The target is translation initiation factor IF-1 from the Patescibacteria group: MLNNNDNLIIVGEVMENLPNTMFRVKIGDSQNTVLCYLSGKMRKHFIKIIPGDKVKIEITPYDKYRGRIIYRM

The starting binder is an antibody Fv, numbered sequentially along its heavy (H:) and light (L:) chains: VH: QVQLQQPGADLVRPGVSVKLSCKASGYTSTLTLFNWVKQRPGQGLEWIGMILLSQGIFRLSQKFKDKATLTVDKSSSTAYMQLSSPTSEDSAVYYCARSELFDLGMRYWGQGTLVTVSA VL: DIVLTQSPASLTVSLGQRATISCRASKSVYRGGNNWLEWYQQKPGQPPKLLIYRATTLQSGIPARFSGSGSRTDFTLTINPVEADDVATYYCQQTRETPMTFGGGTKLEIK

Structure prediction before any mutation:
């Protein structure tokens, strides 16, 4: 059985909106940011994201460049 | 300089839970992962699990899911591992080791805590 | 779980010669553009020390006589030339998936 739990769901803060419905999301209190896109569910429901929003993002240790926003808190 | 401070030894009665600590000094980041590794005398290394300092999210080897509980205190940069219901099979050196969320090699290691479970 | 099989279990070499240690994974450790395999050195009474990460990258402060090679399932740690300070046990570890398992270790001795 492959490790299906290697995706992590963590809390981040949206720092900036970027072209093509992308977002720079800060992880924790650090300067570390991840480029994130909306989940298909959030896009389908027209969820609006602005700087300062707290979000849950899905990331993997194996892709440091991208994450997926799955929930606006 | 990054250092991981662990108590050197802990003598434990069977069945009495013990909580091991690992305090990071020096630089830590929100990407810091604390790993726990078991080594019985004369034996190899066994990965127990890891926990993300910033948010307490953890992954645990299934072998240890009823034995070990991982926690962190973010304000003190300290990781904890509680061993429940210790038996002689839990007598070992327990290392904490630090990796990063996107760089999983364990670059910094504590000196280990020797846990001895008395008969 | 990914099983890592190291060979040989012990190795005796002459000072100044080449030592080669093998680690074979039961499943490819290639993921996201990297081979997630690490090498550690452990001397008695000490914690392990990271030598090589992501199969081939030398950790800062480790002498260049240590090198890693291989991909996917077959990996090699090479020590060339072997020096007296290299007497230790060497472990591979995969970090491609949890549990992040170790190999059984290879003891290196100098004759």
């Amino acid at each position: 059985m492959l490790n299906n739990n290697d995706n992590l769901i963590i809390v981040g803060e949206v720092m900036e909106n970027l072209p093509n419905t992308m977002f720079r999301v800060k992880i924790g209190d650090s300067q570390n940011t991840v480029l994130c896109y909306l989940s298909g569910k959030m896009r389908k429901h027209f969820i609006k994201i602005i700087p300062g929003d707290k979000v849950k993002i899905e990331i993997t240790p194996y892709d440091k460049y991208r994450g997926r926003i799955i929930y606006r808190m | 300089q990054v250092q991981l401070q662990q108590p050197g030894a802990d003598l434990v009665r069977p069945g009495v839970s013990v909580k091991l600590s690992c305090k990071a000094s020096g630089y830590t980041s929100t990407l810091t992962l604390f790993n726990w590794v078991k080594q019985r005398p004369g034996q190899g290394l066994e990965w127990i699990g890891m926990i993300l300092l910033s948010q307490g999210i953890f992954r645990l080897s299934q072998k240890f899911k009823d034995k070990a509980t991982l926690t962190v205190d973010k304000s003190s940069s300290t990781a904890y591992m509680q061993l429940s219901s210790p038996t002689s099979e839990d007598s070992a050196v327990y290392y904490c080791a630090r990796s990063e969320l996107f760089d999983l090699g364990m670059r910094y290691w504590g000196q280990g805590t020797l846990v001895t479970v008395s008969a | 779980d990914i099983v890592l099989t190291q060979s040989p279990a012990s190795l005796t070499v002459s000072l100044g010669q080449r030592a080669t240690i093998s680690c074979r994974a039961s499943k490819s450790v290639y993921r996201g553009g990297n081979n997630w395999l690490e090498w550690y050195q452990q001397k008695p009474g000490q914690p392990p020390k990271l030598l090589i990460y992501r199969a081939t990258t030398l950790q800062s402060g480790i002498p260049a006589r240590f090198s890693g090679s291989g991909s996917r399932t077959d990996f090699t740690l090479t020590i060339n030339p072997v020096e007296a300070d290299d007497v230790a046990t060497y472990y591979c570890q995969q970090t491609r998936e949890t549990p992040m398992t170790f190999g059984g270790g290879t003891k290196l001795e100098i004759k």

All structures and outcomes described here are a model's predictions, plausible but untested by experiment.

H:L104, in CDR-H3, rests against the target's P61 and Y62 (target residues carry no prefix). Is the H:L104->V variant predicted to be a stronger binder than the starting baseline, or a weaker one?

A much weaker one, so leucine stays. Valine still meets both residues, and contacts shift elsewhere without clearly explaining so large a loss. Leucine's longer reach may fit this loop better.

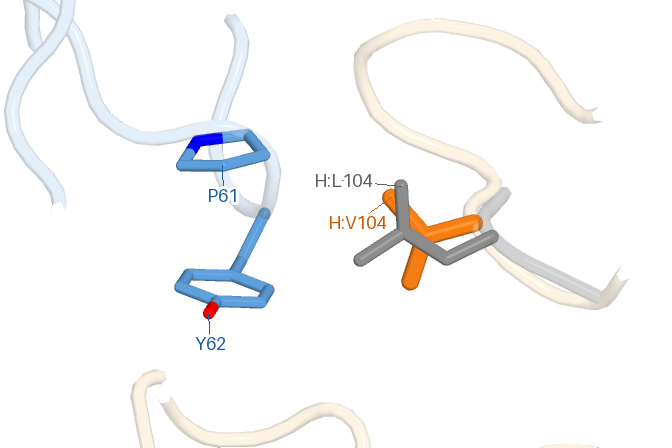
H:L104->V beside target P61 and Y62, with the old side chain gray, the new one orange and target residues blue. In every panel, a dashed line is a polar contact in that particular model; the text goes by what most predictions agree on, which may be fewer bonds.

H:Q55, in CDR-H2, lies against I10 and V11 and hydrogen-bonds to the V11 backbone. Does H:Q55->L bring stronger predicted binding than the baseline?

No, modelled binding weakens, and the swap is dropped. Leucine only grazes I9 and I10. Although this strand is hydrophobic, its backbone probably needs a polar partner, which leucine cannot supply.

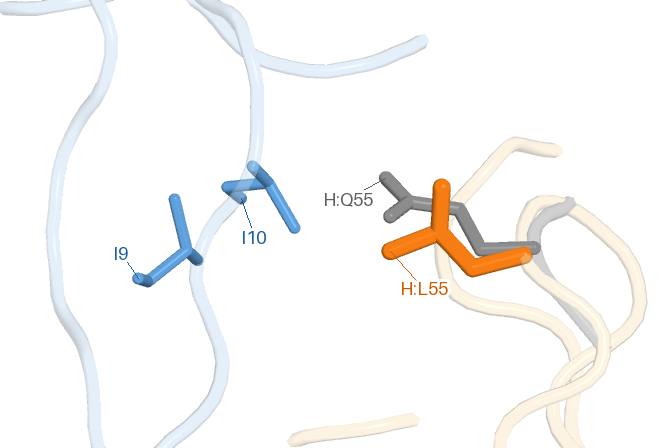
H:Q55->L near target I9 and I10, with the old binder laid onto the new pose.

What is the predicted outcome of H:L104->N, which puts an amide where leucine meets P61 and Y62?

A large reduction in binding, so the baseline stands. The model cannot place this variant reliably. Asparagine is polar and valine is short, so together they suggest that this spot needs both hydrophobicity and reach.

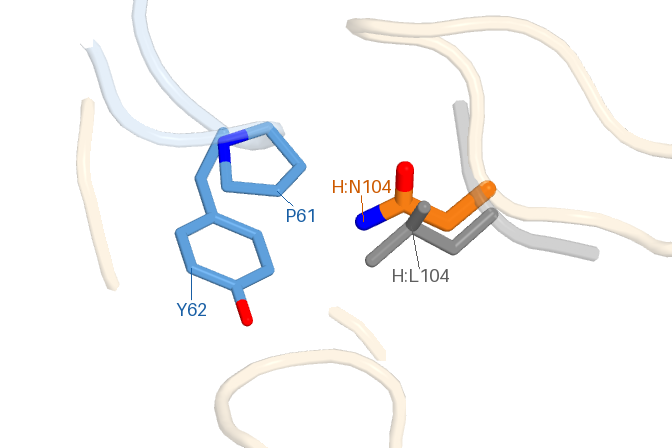
H:L104->N with target P61 and Y62.

H:I57, in CDR-H2, sits against I10. Which better describes the H:I57->V variant: a stronger predicted binder than the baseline, or a weaker one?

A stronger one, and it becomes the baseline. Valine settles against L8 instead. In CDR-H1, H:T30 gains packing with I27 and a hydrogen bond to N32, while H:L31 reaches Y65. The smaller hydrophobic side chain may let the neighboring loop seat more closely.

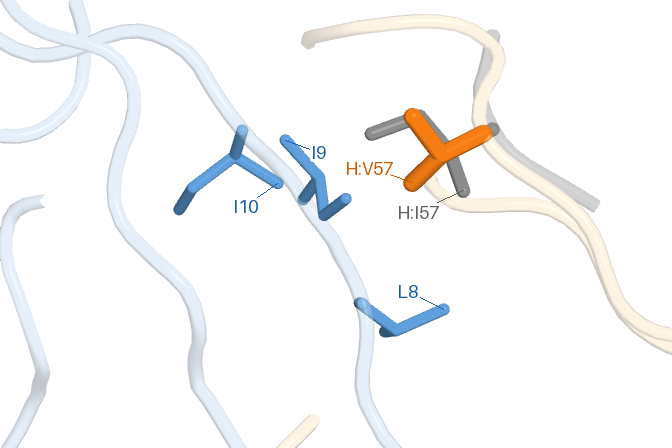
H:I57->V with target L8, I9 and I10.

L:R31, in CDR-L1, touches D6 and Y62 and forms a salt bridge with D6. Does L:R31->I strengthen predicted binding?

No, binding is expected to weaken, and arginine stays. Isoleucine keeps Y62 but loses D6, and several heavy-chain contacts rearrange. The missing charge pair is the likeliest cause.

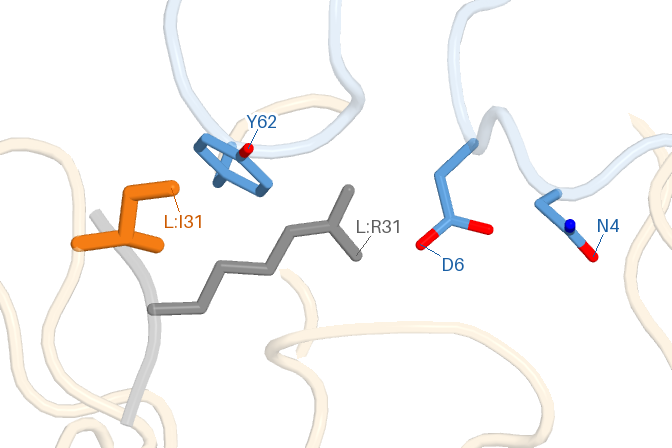
L:R31->I with target N4, D6 and Y62.

H:F102, in CDR-H3, nestles against P61, K64 and Y65. What does H:F102->L do to predicted binding?

It reduces it greatly, so phenylalanine is kept. Leucine touches only I59, and H:T30 loses its hydrogen bonds to S30 and N32. The broad aromatic ring probably spans this target loop in a way a smaller aliphatic group cannot.

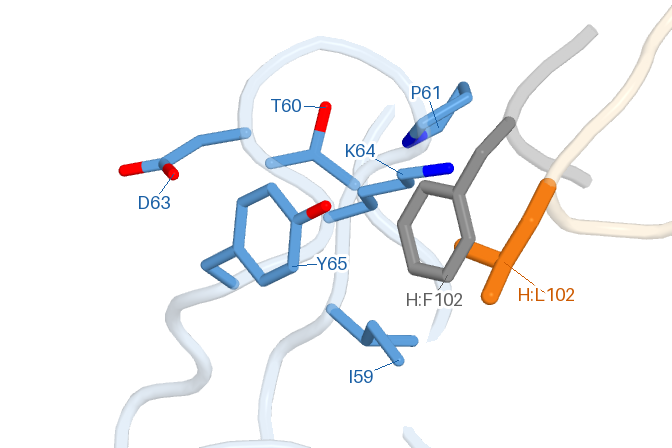
H:F102->L with target I59, T60, P61, D63, K64 and Y65.

H:S29, in CDR-H1, only brushes N32. Is the H:S29->T variant a stronger predicted binder than the baseline, or a weaker one?

Neither; it is modelled as about equivalent and is not adopted. Threonine makes no consistent target contact, so its extra methyl group likely has little to act on.

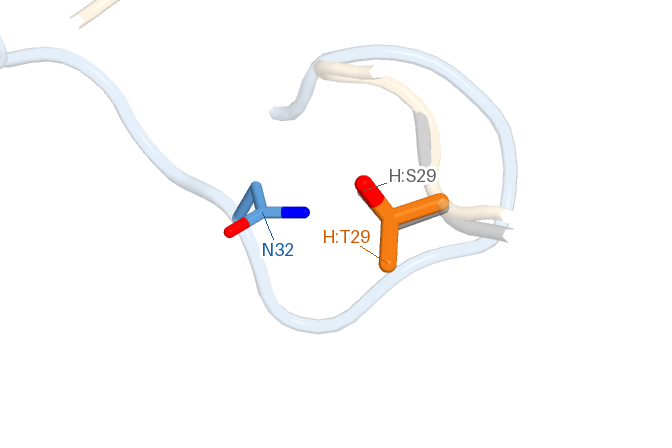
H:S29->T with target N32.

L:T98, in CDR-L3, hydrogen-bonds to D6 through both backbone and side chain. Does L:T98->N bring about stronger binding in the model?

No; predicted binding roughly matches the baseline, which stays. Asparagine retains only the backbone bond, suggesting that the side-chain bond adds little.

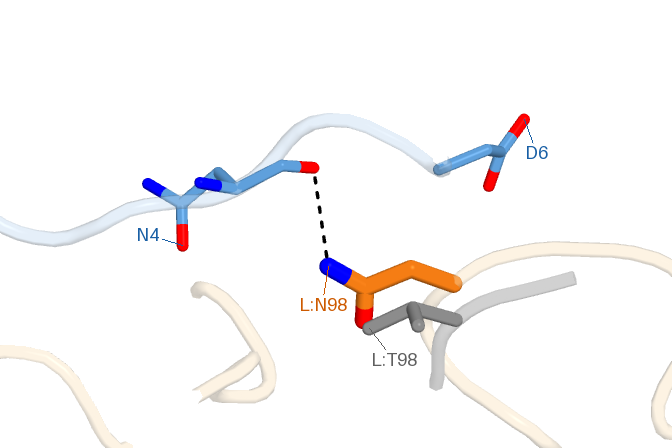
L:T98->N with target N4 and D6.

What is the predicted outcome of H:Q55->K, which replaces the glutamine that contacts I10 and V11 and bonds to the V11 backbone?

A large reduction in binding, and the swap is discarded. No dependable pose emerges, so there are no contacts to explain it. Lysine may place a charge against a hydrophobic strand and, like leucine, fail to reproduce the amide's hydrogen bonding.

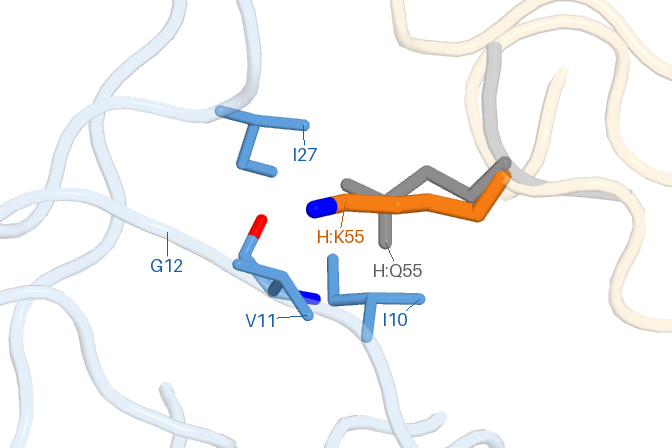
H:Q55->K near target I10, V11, G12 and I27, with the variant laid onto the earlier design's pose.

L:W36, in CDR-L1, leans on Y62. Should L:W36->L give a stronger binder than the baseline, or a weaker one?

A weaker one is predicted, so tryptophan remains. Leucine still touches Y62, but probably covers less of its ring. H:L101 also loses P61, and L:R54 comes close to the target's K64, where the like charges may repel.

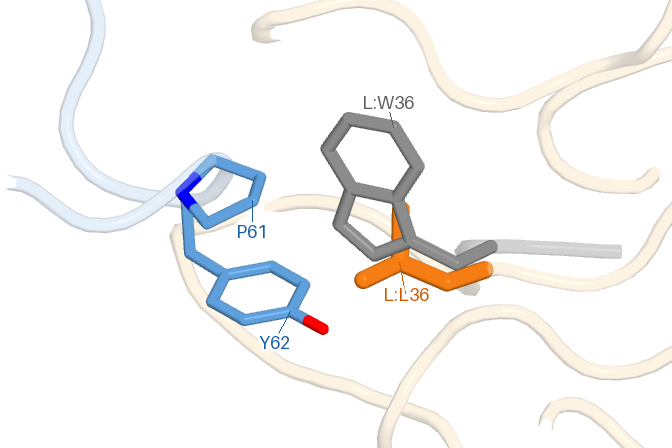
L:W36->L with target P61 and Y62.

L:T98->S removes a methyl group from the threonine whose backbone and hydroxyl bond to D6. Does stronger predicted binding result?

No; it is about level with the baseline, and threonine stays. Serine preserves the same hydrogen bonds, so the methyl group appears dispensable.

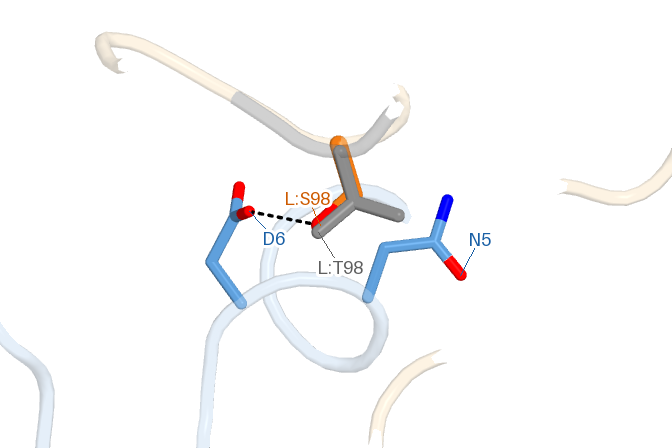
L:T98->S with target N5 and D6.

H:T30, in CDR-H1, contacts the target's I27 and S30 and hydrogen-bonds to S30 and N32. What is the binding outcome of H:T30->E?

No meaningful shift is predicted, and the baseline holds. Glutamate lies along I27, G28 and S30 without those hydrogen bonds, and H:L101 loses P61. The bonds may be worth little here, or the new packing may offset their loss.

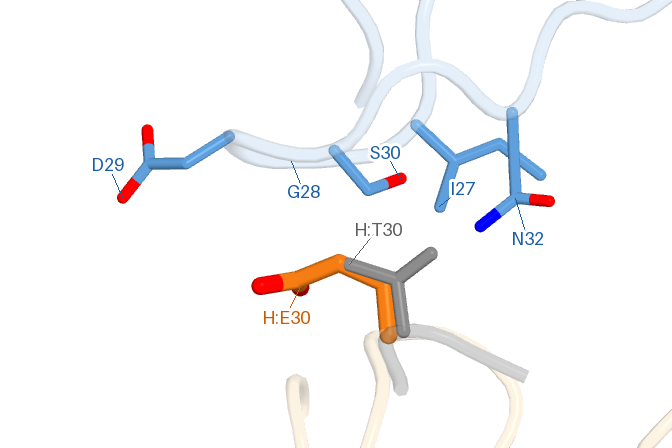
H:T30->E with target I27, G28, D29, S30 and N32.

H:L31, also in CDR-H1, touches N32 and Y65. Which better describes the H:L31->Y variant: a stronger predicted binder or a weaker one?

A stronger one, and the swap joins H:I57->V in the baseline. Tyrosine keeps the same partners, while H:F102 gains I59 and H:T30 loses its packing against S30. The contacts change little, but the larger ring may fill the space between N32 and Y65 more fully.

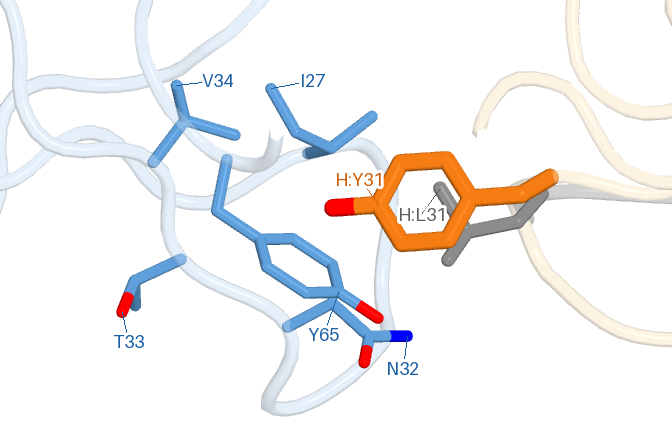
H:L31->Y with target I27, N32, T33, V34 and Y65.

With H:Y31 in place, L:T98 still bonds to D6 through backbone and side chain. Does L:T98->N strengthen predicted binding in this setting?

No; it roughly matches the baseline and is left out. Asparagine keeps the backbone bond to D6, touches N5 and bonds to the N5 backbone, while L:R31 gains packing with D6. These contacts seem only to replace what is lost.

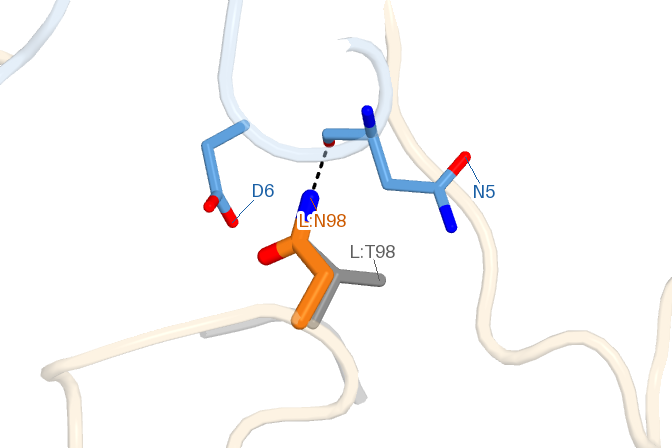
L:T98->N with target N5 and D6.

H:T30 now rests against I27 and N32 and hydrogen-bonds to the target's S30 and N32. What is the predicted binding outcome of H:T30->S?

An improvement, and the swap enters the baseline. Serine touches I27 and bonds to its backbone. Next door, H:Y31 gains contact with I27 and S30 and a hydrogen bond to the N32 backbone. Removing the methyl group probably gives both residues room to settle.

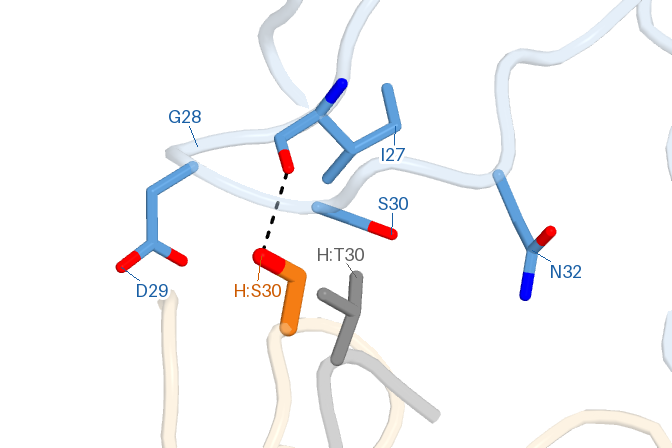
H:T30->S with target I27, G28, D29, S30 and N32.

In this baseline, L:T98 retains its backbone and side-chain bonds to D6. Is the L:T98->N variant now a stronger binder, or a weaker one?

Neither; it is predicted to bind about equally, so threonine stays. Asparagine only skims D6, which again suggests that this position contributes little.

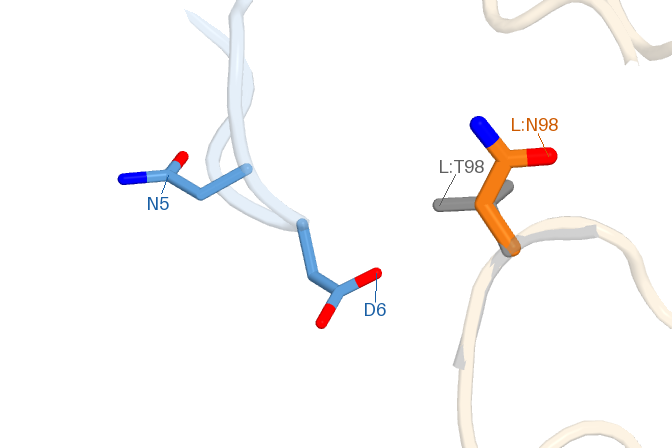
L:T98->N with target N5 and D6.

The best design overall is H:T30->S + H:L31->Y + H:I57->V, which has a confidently modelled interface and is predicted to bind far better than the start: VH: QVQLQQPGADLVRPGVSVKLSCKASGYTSSYTLFNWVKQRPGQGLEWIGMILLSQGVFRLSQKFKDKATLTVDKSSSTAYMQLSSPTSEDSAVYYCARSELFDLGMRYWGQGTLVTVSA VL: DIVLTQSPASLTVSLGQRATISCRASKSVYRGGNNWLEWYQQKPGQPPKLLIYRATTLQSGIPARFSGSGSRTDFTLTINPVEADDVATYYCQQTRETPMTFGGGTKLEIK

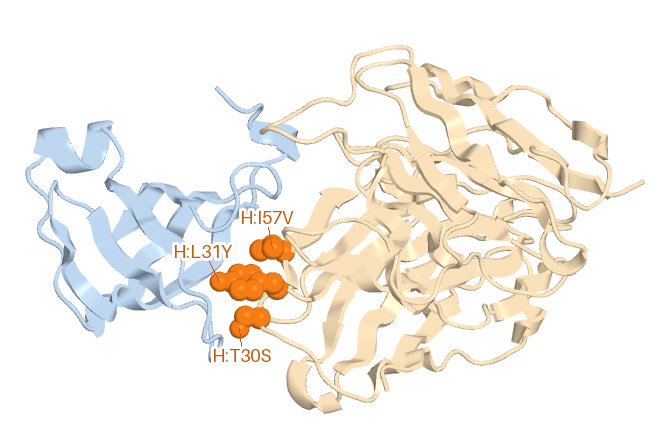
The whole final complex, with the target pale blue, the binder pale orange and the side chains that differ from the start as orange spheres.

The predictions favor a binder that covers the target's I59 to Y65 stretch with large nonpolar side chains: aromatic rings at H:102 and L:36, and leucine at H:104. H:L101 and the backbones of L:T95 and L:R96 also engage this stretch, though no swap tests them. Polar anchors appear to matter too, with glutamine at H:55 bonding to the V11 backbone and arginine at L:31 pairing with D6.

Around these, the model prefers a compact valine at H:57 against L8, and a small serine at H:30 beside a tyrosine at H:31, which together meet I27, N32 and Y65. The modest swaps tried at H:29 and L:98 make little difference. The predictions argue against trading the aromatics at H:102 or L:36 for leucine, making H:104 shorter or polar, putting a hydrophobic or positively charged residue at H:55, or giving up the salt bridge to D6.